# Minibinder design against a Spirosoma protease inhibitor I42 family protein

Target sequence: MKTIQVTDSVSQETIAVAEGDQIELRLEENPTTGYRWEITQINNEQLTIVNNAYTLYESAGIGGGGIRTVHIHVLRVGTGQLVLENRQSWSNDVYKSFTLSYQPE

Starting binder: ERYKYRIKFDTDDLEEVVEKVLNFLKELAEEYDIKKIYIKVDSDGNIPAYVLTEDGDELQLNVVKSGGKFYAFFSFTNEKFLEIIEKIQ

Predicted starting complex, target first:
């Protein structure tokens, strides 16, 4: 069992996963703008979300800012994609998309 | 013009925060003619909300949970909304 660290500021390569692995996504998010990271594509036979939490930056003021941390558990090995979109909840407007491609070790 | 405001809720109880947000939205709807209201309560304690009045004014509200505390971030086009925002707690 290993934990794979993924951020939206790093070049995306397909990650190699095994059953019981964990993936920690860390994505920048600013609640003042109304845009929040939402999972828009997930294979629930392969992956499950264990935790989804937001942490404000220590320096955040009225303008906000912080990190969305999503913890994912690999239930079953296979090739696939996890997609998140930075969306405005009430309008479905998408500011940015993030795709995590994965395959068996 | 767009105004911003931030509060830290006095309570750490999600149900109490939801109640305060809903009462806030109710007070807005009592004072202004509303064209659209949106609210969603996520299991992680995030609460996005949005109000559009018939006159075209907007209010965006995002509650986030960080470090066990709840914070509300407001962004709005009518400065008079602040009178109601300040009463949310």
């Amino acid at each position: 069992m290993k934990t794979i660290q993924v951020t939206d500021s790093v070049s995306q390569e397909t990650i190699a996963v095994a059953e019981g692995d964990q993936i920690e996504l860390r994505l920048e998010e600013n609640p003042t703008t109304g845009y929040r990271w939402e999972i828009t594509q997930i294979n629930n036979e392969q992956l499950t979300i264990v935790n989804n939490a937001y942490t404000l930056y220590e320096s955040a003021g009225i303008g906000g800012g912080g990190i969305r941390t999503v913890h994912i558990h690999v239930l079953r090995v296979g090739t696939g994609q996890l997609v998140l979109e930075n969306r405005q909840s009430w309008s479905n407007d998408v500011y940015k998309s993030f795709t995590l491609s994965y395959q068996p070790e | 013009e767009r105004y911003k405001y931030r509060i830290k809720f006095d309570t750490d109880d999600l149900e109490e925060v939801v109640e305060k947000v809903l009462n806030f939205l109710k007070e807005l709807a009592e004072e202004y003619d509303i064209k659209k209201i949106y609210i969603k309560v996520d299991s992680d304690g995030n609460i996005p909300a949005y109000v559009l009045t018939e006159d075209g004014d907007e209010l965006q509200l995002n509650v986030v949970k960080s470090g066990g505390k709840f914070y509300a971030f407001f962004s709005f086009t009518n400065e008079k909304f602040l009178e109601i925002i300040e009463k949310i707690q």

All structures and effects on binding described here are computational predictions, not measurements.

## Step 1: R6Y and D44R

R6Y with D44R is predicted to impair binding. In the starting binder, R6 on strand 1 lies against target G61 and I62 and hydrogen-bonds to the backbone of target A60 and G61. Loop residue D44 forms a salt bridge with target R68. The variant cannot be placed reliably, so its contacts are unknown, though an arginine facing R68 could turn attraction into repulsion.

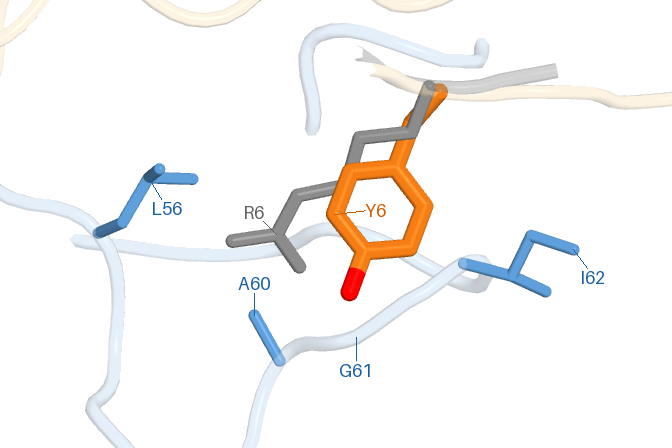
R6Y near target L56, A60, G61 and I62, with the old side chain gray, the new one orange and target residues blue. Throughout, dashed lines are the polar contacts of just the one model drawn; some don't hold up in repeat predictions, and the text doesn't count them.

## Step 2: R6Y and D44N

With R6Y and D44N, the modelled interface deteriorates. Y6 still touches target G61 and I62 but makes neither backbone hydrogen bond. Neutral N44 gives up the salt bridge and rests against target N52, while binder K4 loses target I62. Either missing polar interaction could account for the decline.

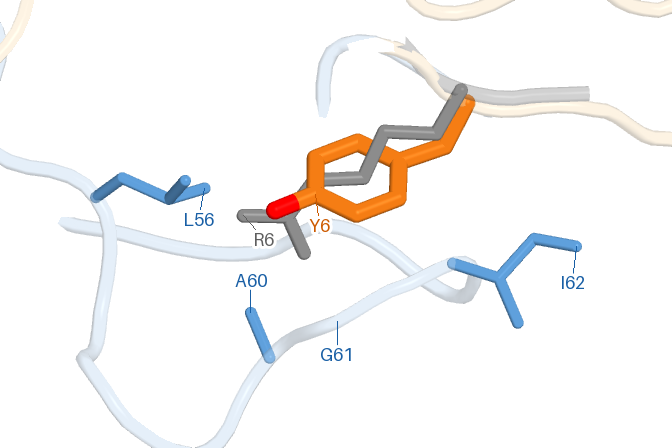
R6Y beside target L56, A60, G61 and I62.

## Step 3: N46E and Q60N

N46E and Q60N leave predicted binding about the same and are not kept. In a binder loop, E46 replaces simple contact with target R36 by salt bridges to both R36 and R68, though it sits near the like charge of target E29. On strand 4, the shorter N60 still reaches target W90. Binder K4 and R6 lose target I62, and R6 loses a hydrogen bond, so gains and losses may cancel.

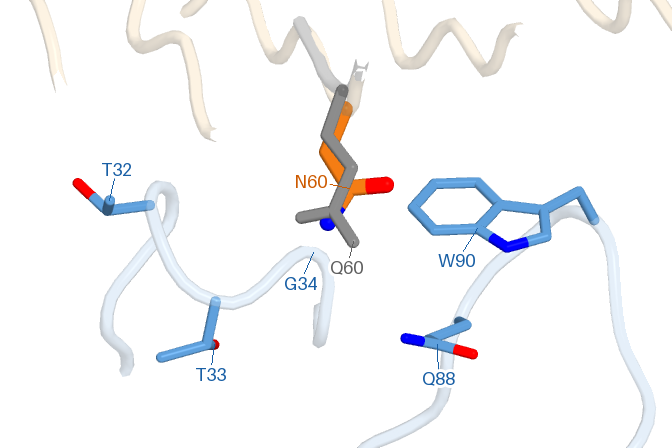
Q60N with target T32, T33, G34, Q88 and W90.

## Step 4: D42E and N46E

The pair D42E and N46E is predicted to improve binding and becomes the current lead. E46 again bridges target R36 and R68. The longer E42, also in a loop, keeps its salt bridge to R36 and now lies against it too. Pairing with these arginines plausibly outweighs the nearness of target E29 and E38, although neither substitution is tested alone. Binder F73 gains target T32, while K4 loses T32 and I62.

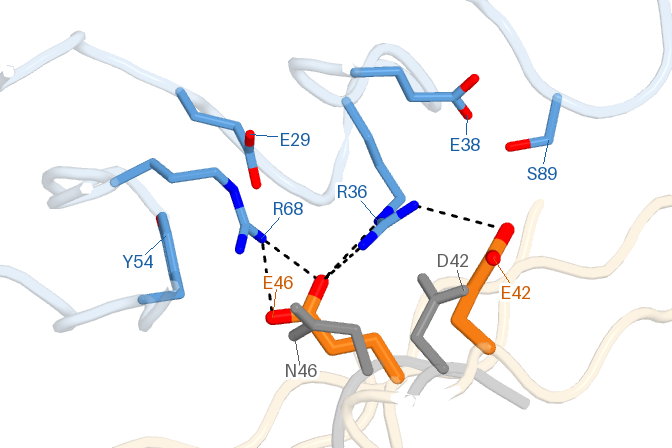
N46E and D42E among target E29, R36, E38, Y54, R68 and S89.

## Step 5: E46P and F73Y

E46P plus F73Y is strongly disfavored by the calculation, and no dependable pose emerges. Proline removes the charge that pairs with target R36 and R68 and constrains the loop. Tyrosine adds a hydroxyl to the strand 5 ring that sits among target P31, T32, L56 and G64, where a polar group may fit poorly. Either could be responsible.

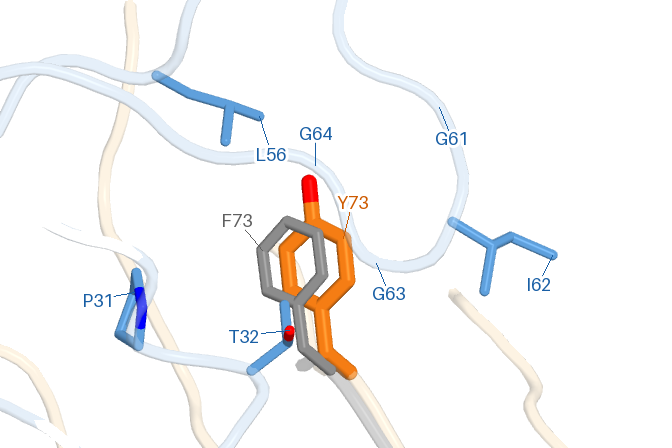
F73Y with target P31, T32, L56 and G61 to G64.

## Step 6: L14A and N62S

The modelled interface improves with L14A and N62S, and both join the current lead. Position 14, on helix 1, has no consistent target contact before or after. On strand 4, S62 keeps contact with target P31 and restores a hydrogen bond to its backbone that N62 makes in the starting design. A small polar residue may fit better here, but an indirect effect of A14 is possible. The gain comes despite the loss of salt bridges from binder E42 and D44.

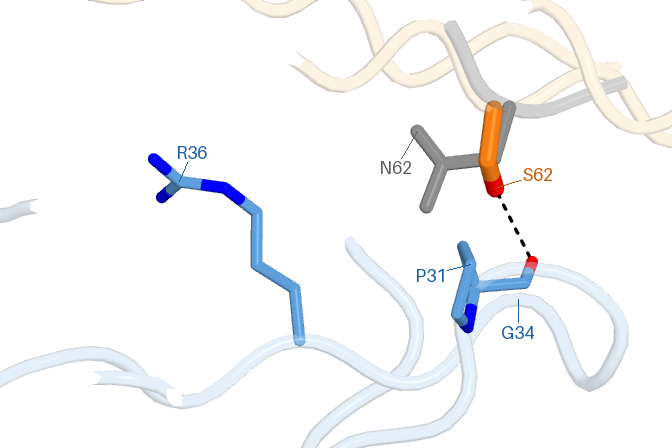
N62S beside target P31, G34 and R36.

## Step 7: D12S and I84L

D12S and I84L make no appreciable difference to predicted binding, and the current lead stays. Neither the binder's loop position 12 nor position 84 on helix 2 engages the target consistently in either form, which fits the result.

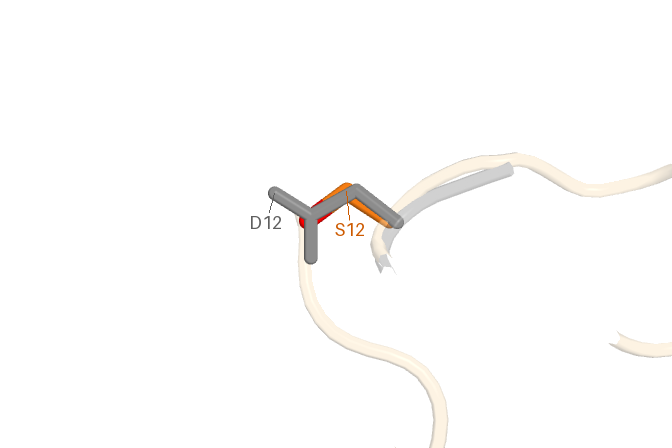
D12S, with no target residue near enough to draw.

## Step 8: E42D and S62D

The variant with E42D and S62D is expected to be a weaker binder. Both aspartates form salt bridges with target R36, but D62, while still touching target P31, loses the hydrogen bond to its backbone. That bond may be worth more than additional charge pairing, or acids may be crowding around one arginine.

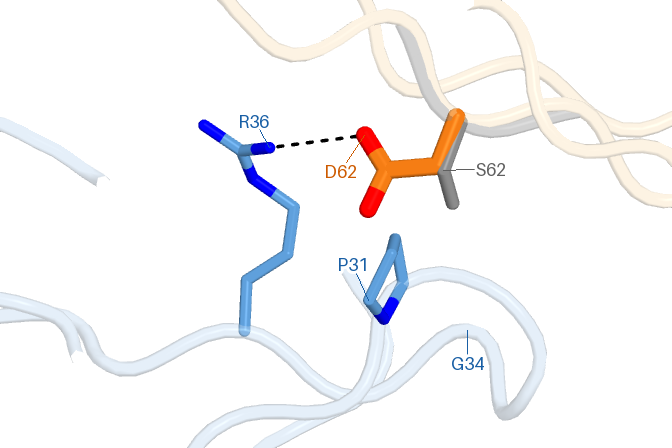
S62D beside target P31, G34 and R36.

## Step 9: V64L and S66N

V64L with S66N is predicted to impair binding severely. Both lie on strand 4. L64 touches target P31 and Y54 as valine does, and N66 keeps the hydrogen bond to the backbone of target L56 but loses the close fit against it. Binder E42 regains its salt bridge, while R6 loses target A60 and G61. The larger side chains may shift the binder, though the contacts only partly explain so large a drop.

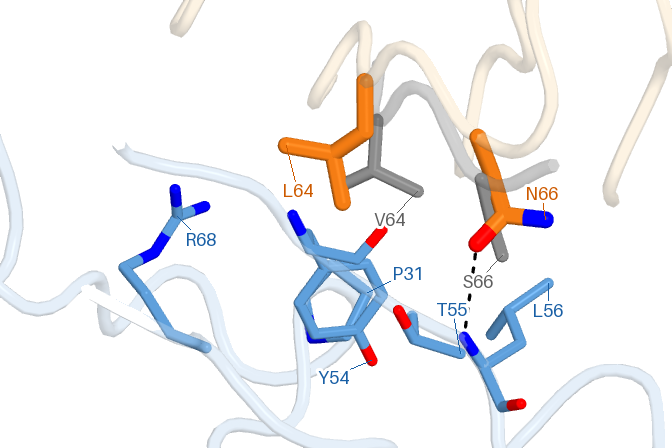
S66N and V64L with target P31, Y54, T55, L56 and R68.

## Step 10: Q60I and L61I

The calculation favors Q60I with L61I, and this design becomes the current lead. I60 touches target W90 just as glutamine does, and binder position 61 has no consistent target contact either way. The contacts therefore do not explain the gain. Isoleucine may offer the tryptophan a better nonpolar surface, and its branched side chain may stabilize strand 4 at either position.

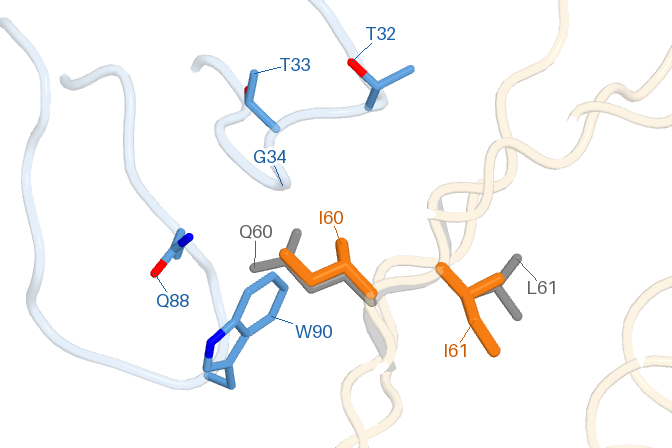
Q60I and L61I with target T32, T33, G34, Q88 and W90.

## Step 11: K4S and Y50L

Predicted binding holds roughly level with K4S and Y50L, which are not carried forward. On strand 1, K4 rests against target I62, whereas S4 only grazes T32 and I62. On strand 3, L50 preserves tyrosine's contact with target W90, suggesting that an aliphatic group can serve here. Binder I60 gains target T33, while K36 loses its hydrogen bond to W90 and F73 loses target P31.

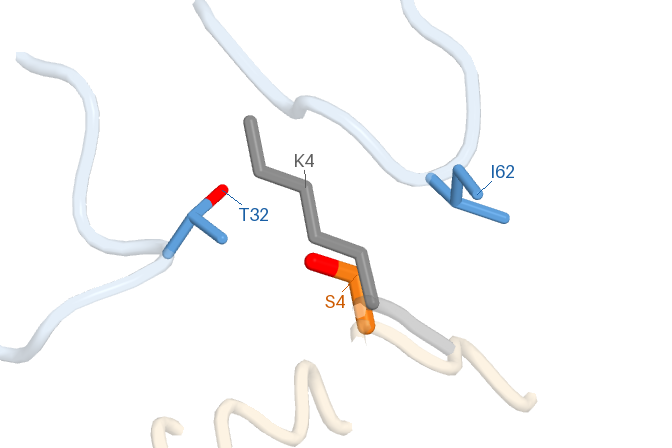
K4S near target T32 and I62.

## Step 12: E46M and S75Y

The modelled interface deteriorates with E46M and S75Y. M46 lies against target P31, R36 and Y54 but cannot form glutamate's salt bridges. On strand 5, Y75 reaches target T33, whereas serine only brushes T32. Other contacts reshuffle: binder D44 pairs with R36, P48 loses R36, and S62 no longer rests on P31. Added nonpolar contact seems a poor exchange for the charge at 46, though Y75 may share the blame.

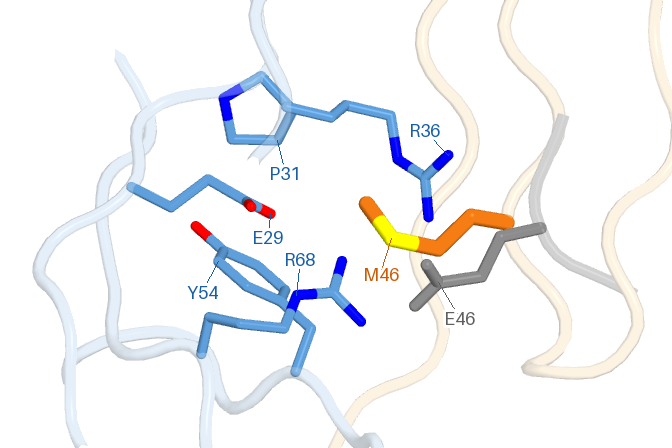
E46M among target E29, P31, R36, Y54 and R68.

## Step 13: K4R and Y71M

K4R together with Y71M is disfavored by the calculation. R4 only skims target T32, I62 and G63. On strand 5, M71 still meets target L56, but binder S66 no longer sits snugly against it, and R6 moves its hydrogen bond from target A60 to G61. Since serine at 4 is tolerated with similarly faint contact, losing the ring at 71 may be the larger cost.

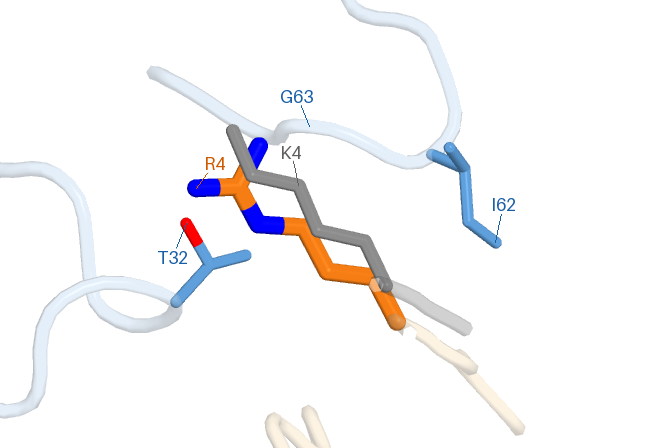
K4R near target T32, I62 and G63.

## Step 14: S66V and F73I

S66V and F73I are expected to give a weaker binder. V66 touches target Y54 and L56 but lacks serine's hydrogen bond to the L56 backbone. I73 retains target P31 and T32 yet misses L56 and G64, suggesting that it cannot span the patch as phenylalanine does. Binder R6 also loses target A60, G61 and I62, while K4 and S75 gain contacts with target G63 and T32, respectively.

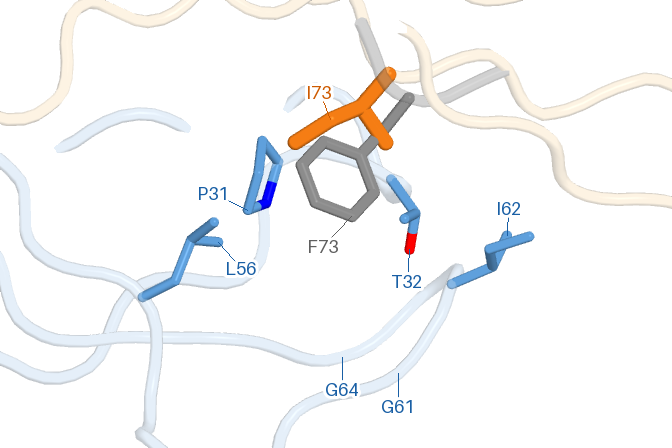
F73I with target P31, T32, L56, G61, I62 and G64.

## Step 15: E42Q and V64F

With E42Q and V64F, the modelled interface deteriorates sharply. Q42 lies against target R36 as glutamate does, and binder D44 gains a salt bridge there. F64 keeps target Y54 but loses P31, and binder R6 again loses target A60, G61 and I62. Together with step 9, this suggests little room beyond valine at 64, although neither step isolates that position.

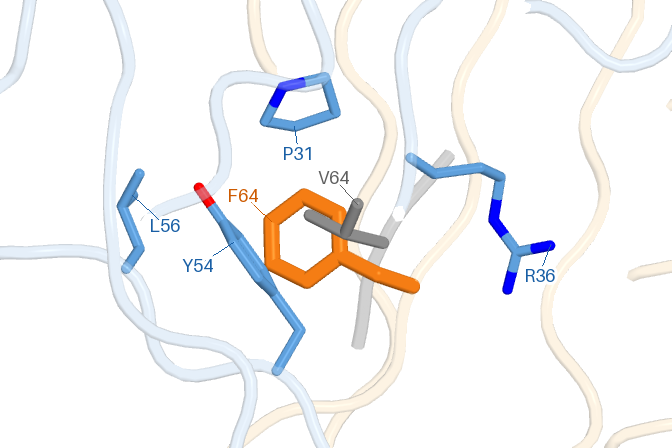
V64F with target P31, R36, Y54 and L56.

## Step 16: R6E and I60A

R6E with I60A is predicted to impair binding. E6 keeps target I62 but loses G61 and the hydrogen bond to the A60 backbone, as might be expected when an acid replaces a hydrogen-bond donor. Binder A60 still touches target W90, presumably over less surface, and F73 loses target G64.

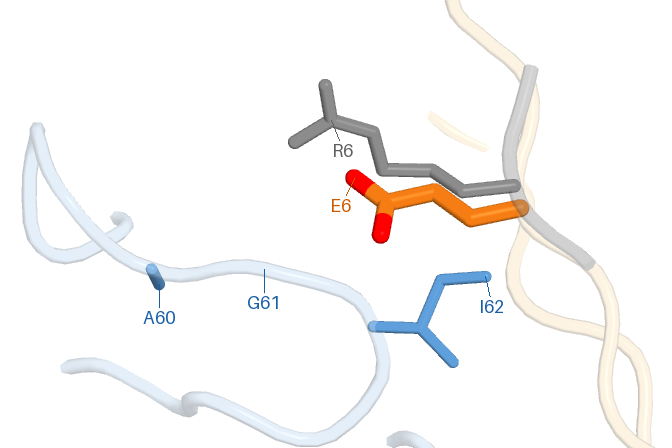
R6E beside target A60, G61 and I62.

## Step 17: Y50N and F73V

The calculation strongly disfavors Y50N with F73V, and the binder's placement is too uncertain to read contacts from. The pair removes two binder rings, one against target W90 and one against target P31, T32, L56 and G64. Smaller replacements probably leave both patches poorly covered.

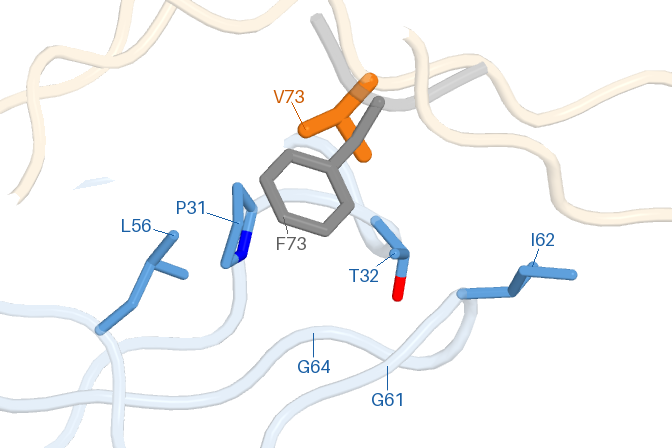
F73V, with the variant overlaid on the earlier design's pose, near target P31, T32, L56, G61, I62 and G64.

## Final design

The best design comes from step 10 and carries L14A, D42E, N46E, Q60I, L61I and N62S. It is expected to be a much stronger binder than the start, and its interface is modelled with confidence.

Final sequence: ERYKYRIKFDTDDAEEVVEKVLNFLKELAEEYDIKKIYIKVESDGEIPAYVLTEDGDELIISVVKSGGKFYAFFSFTNEKFLEIIEKIQ

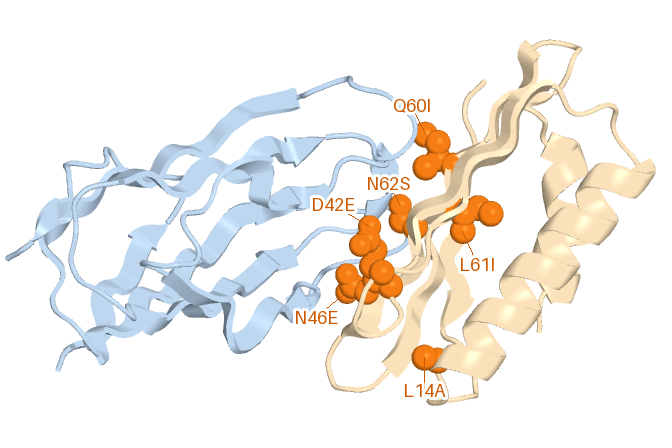
The final complex, with the target pale blue, the binder pale orange and side chains that differ from the start as orange spheres.

## What the predictions favor against this target

Substitutions are tested in pairs, so these preferences are inferences. Around target P31, Y54 and L56, the predictions favor binder V64, aromatic Y71 and F73, and small serines at 62 and 66 that hydrogen-bond to the target backbone. Target R36 and R68 suit glutamate at binder 46, with E42 alongside. Target W90 suits nonpolar surface from binder Y38, I60 and tyrosine or leucine at 50, with K36 bonding to its backbone and P48 nearby. The target's A60 to I62 loop suits arginine at binder 6.

The predictions argue against enlarging binder 64 or 66, replacing R6 or F73, removing the charge at 46 or adding one at 62. Extra contacts or salt bridges are unlikely to help when they come at the expense of these backbone hydrogen bonds and close fits.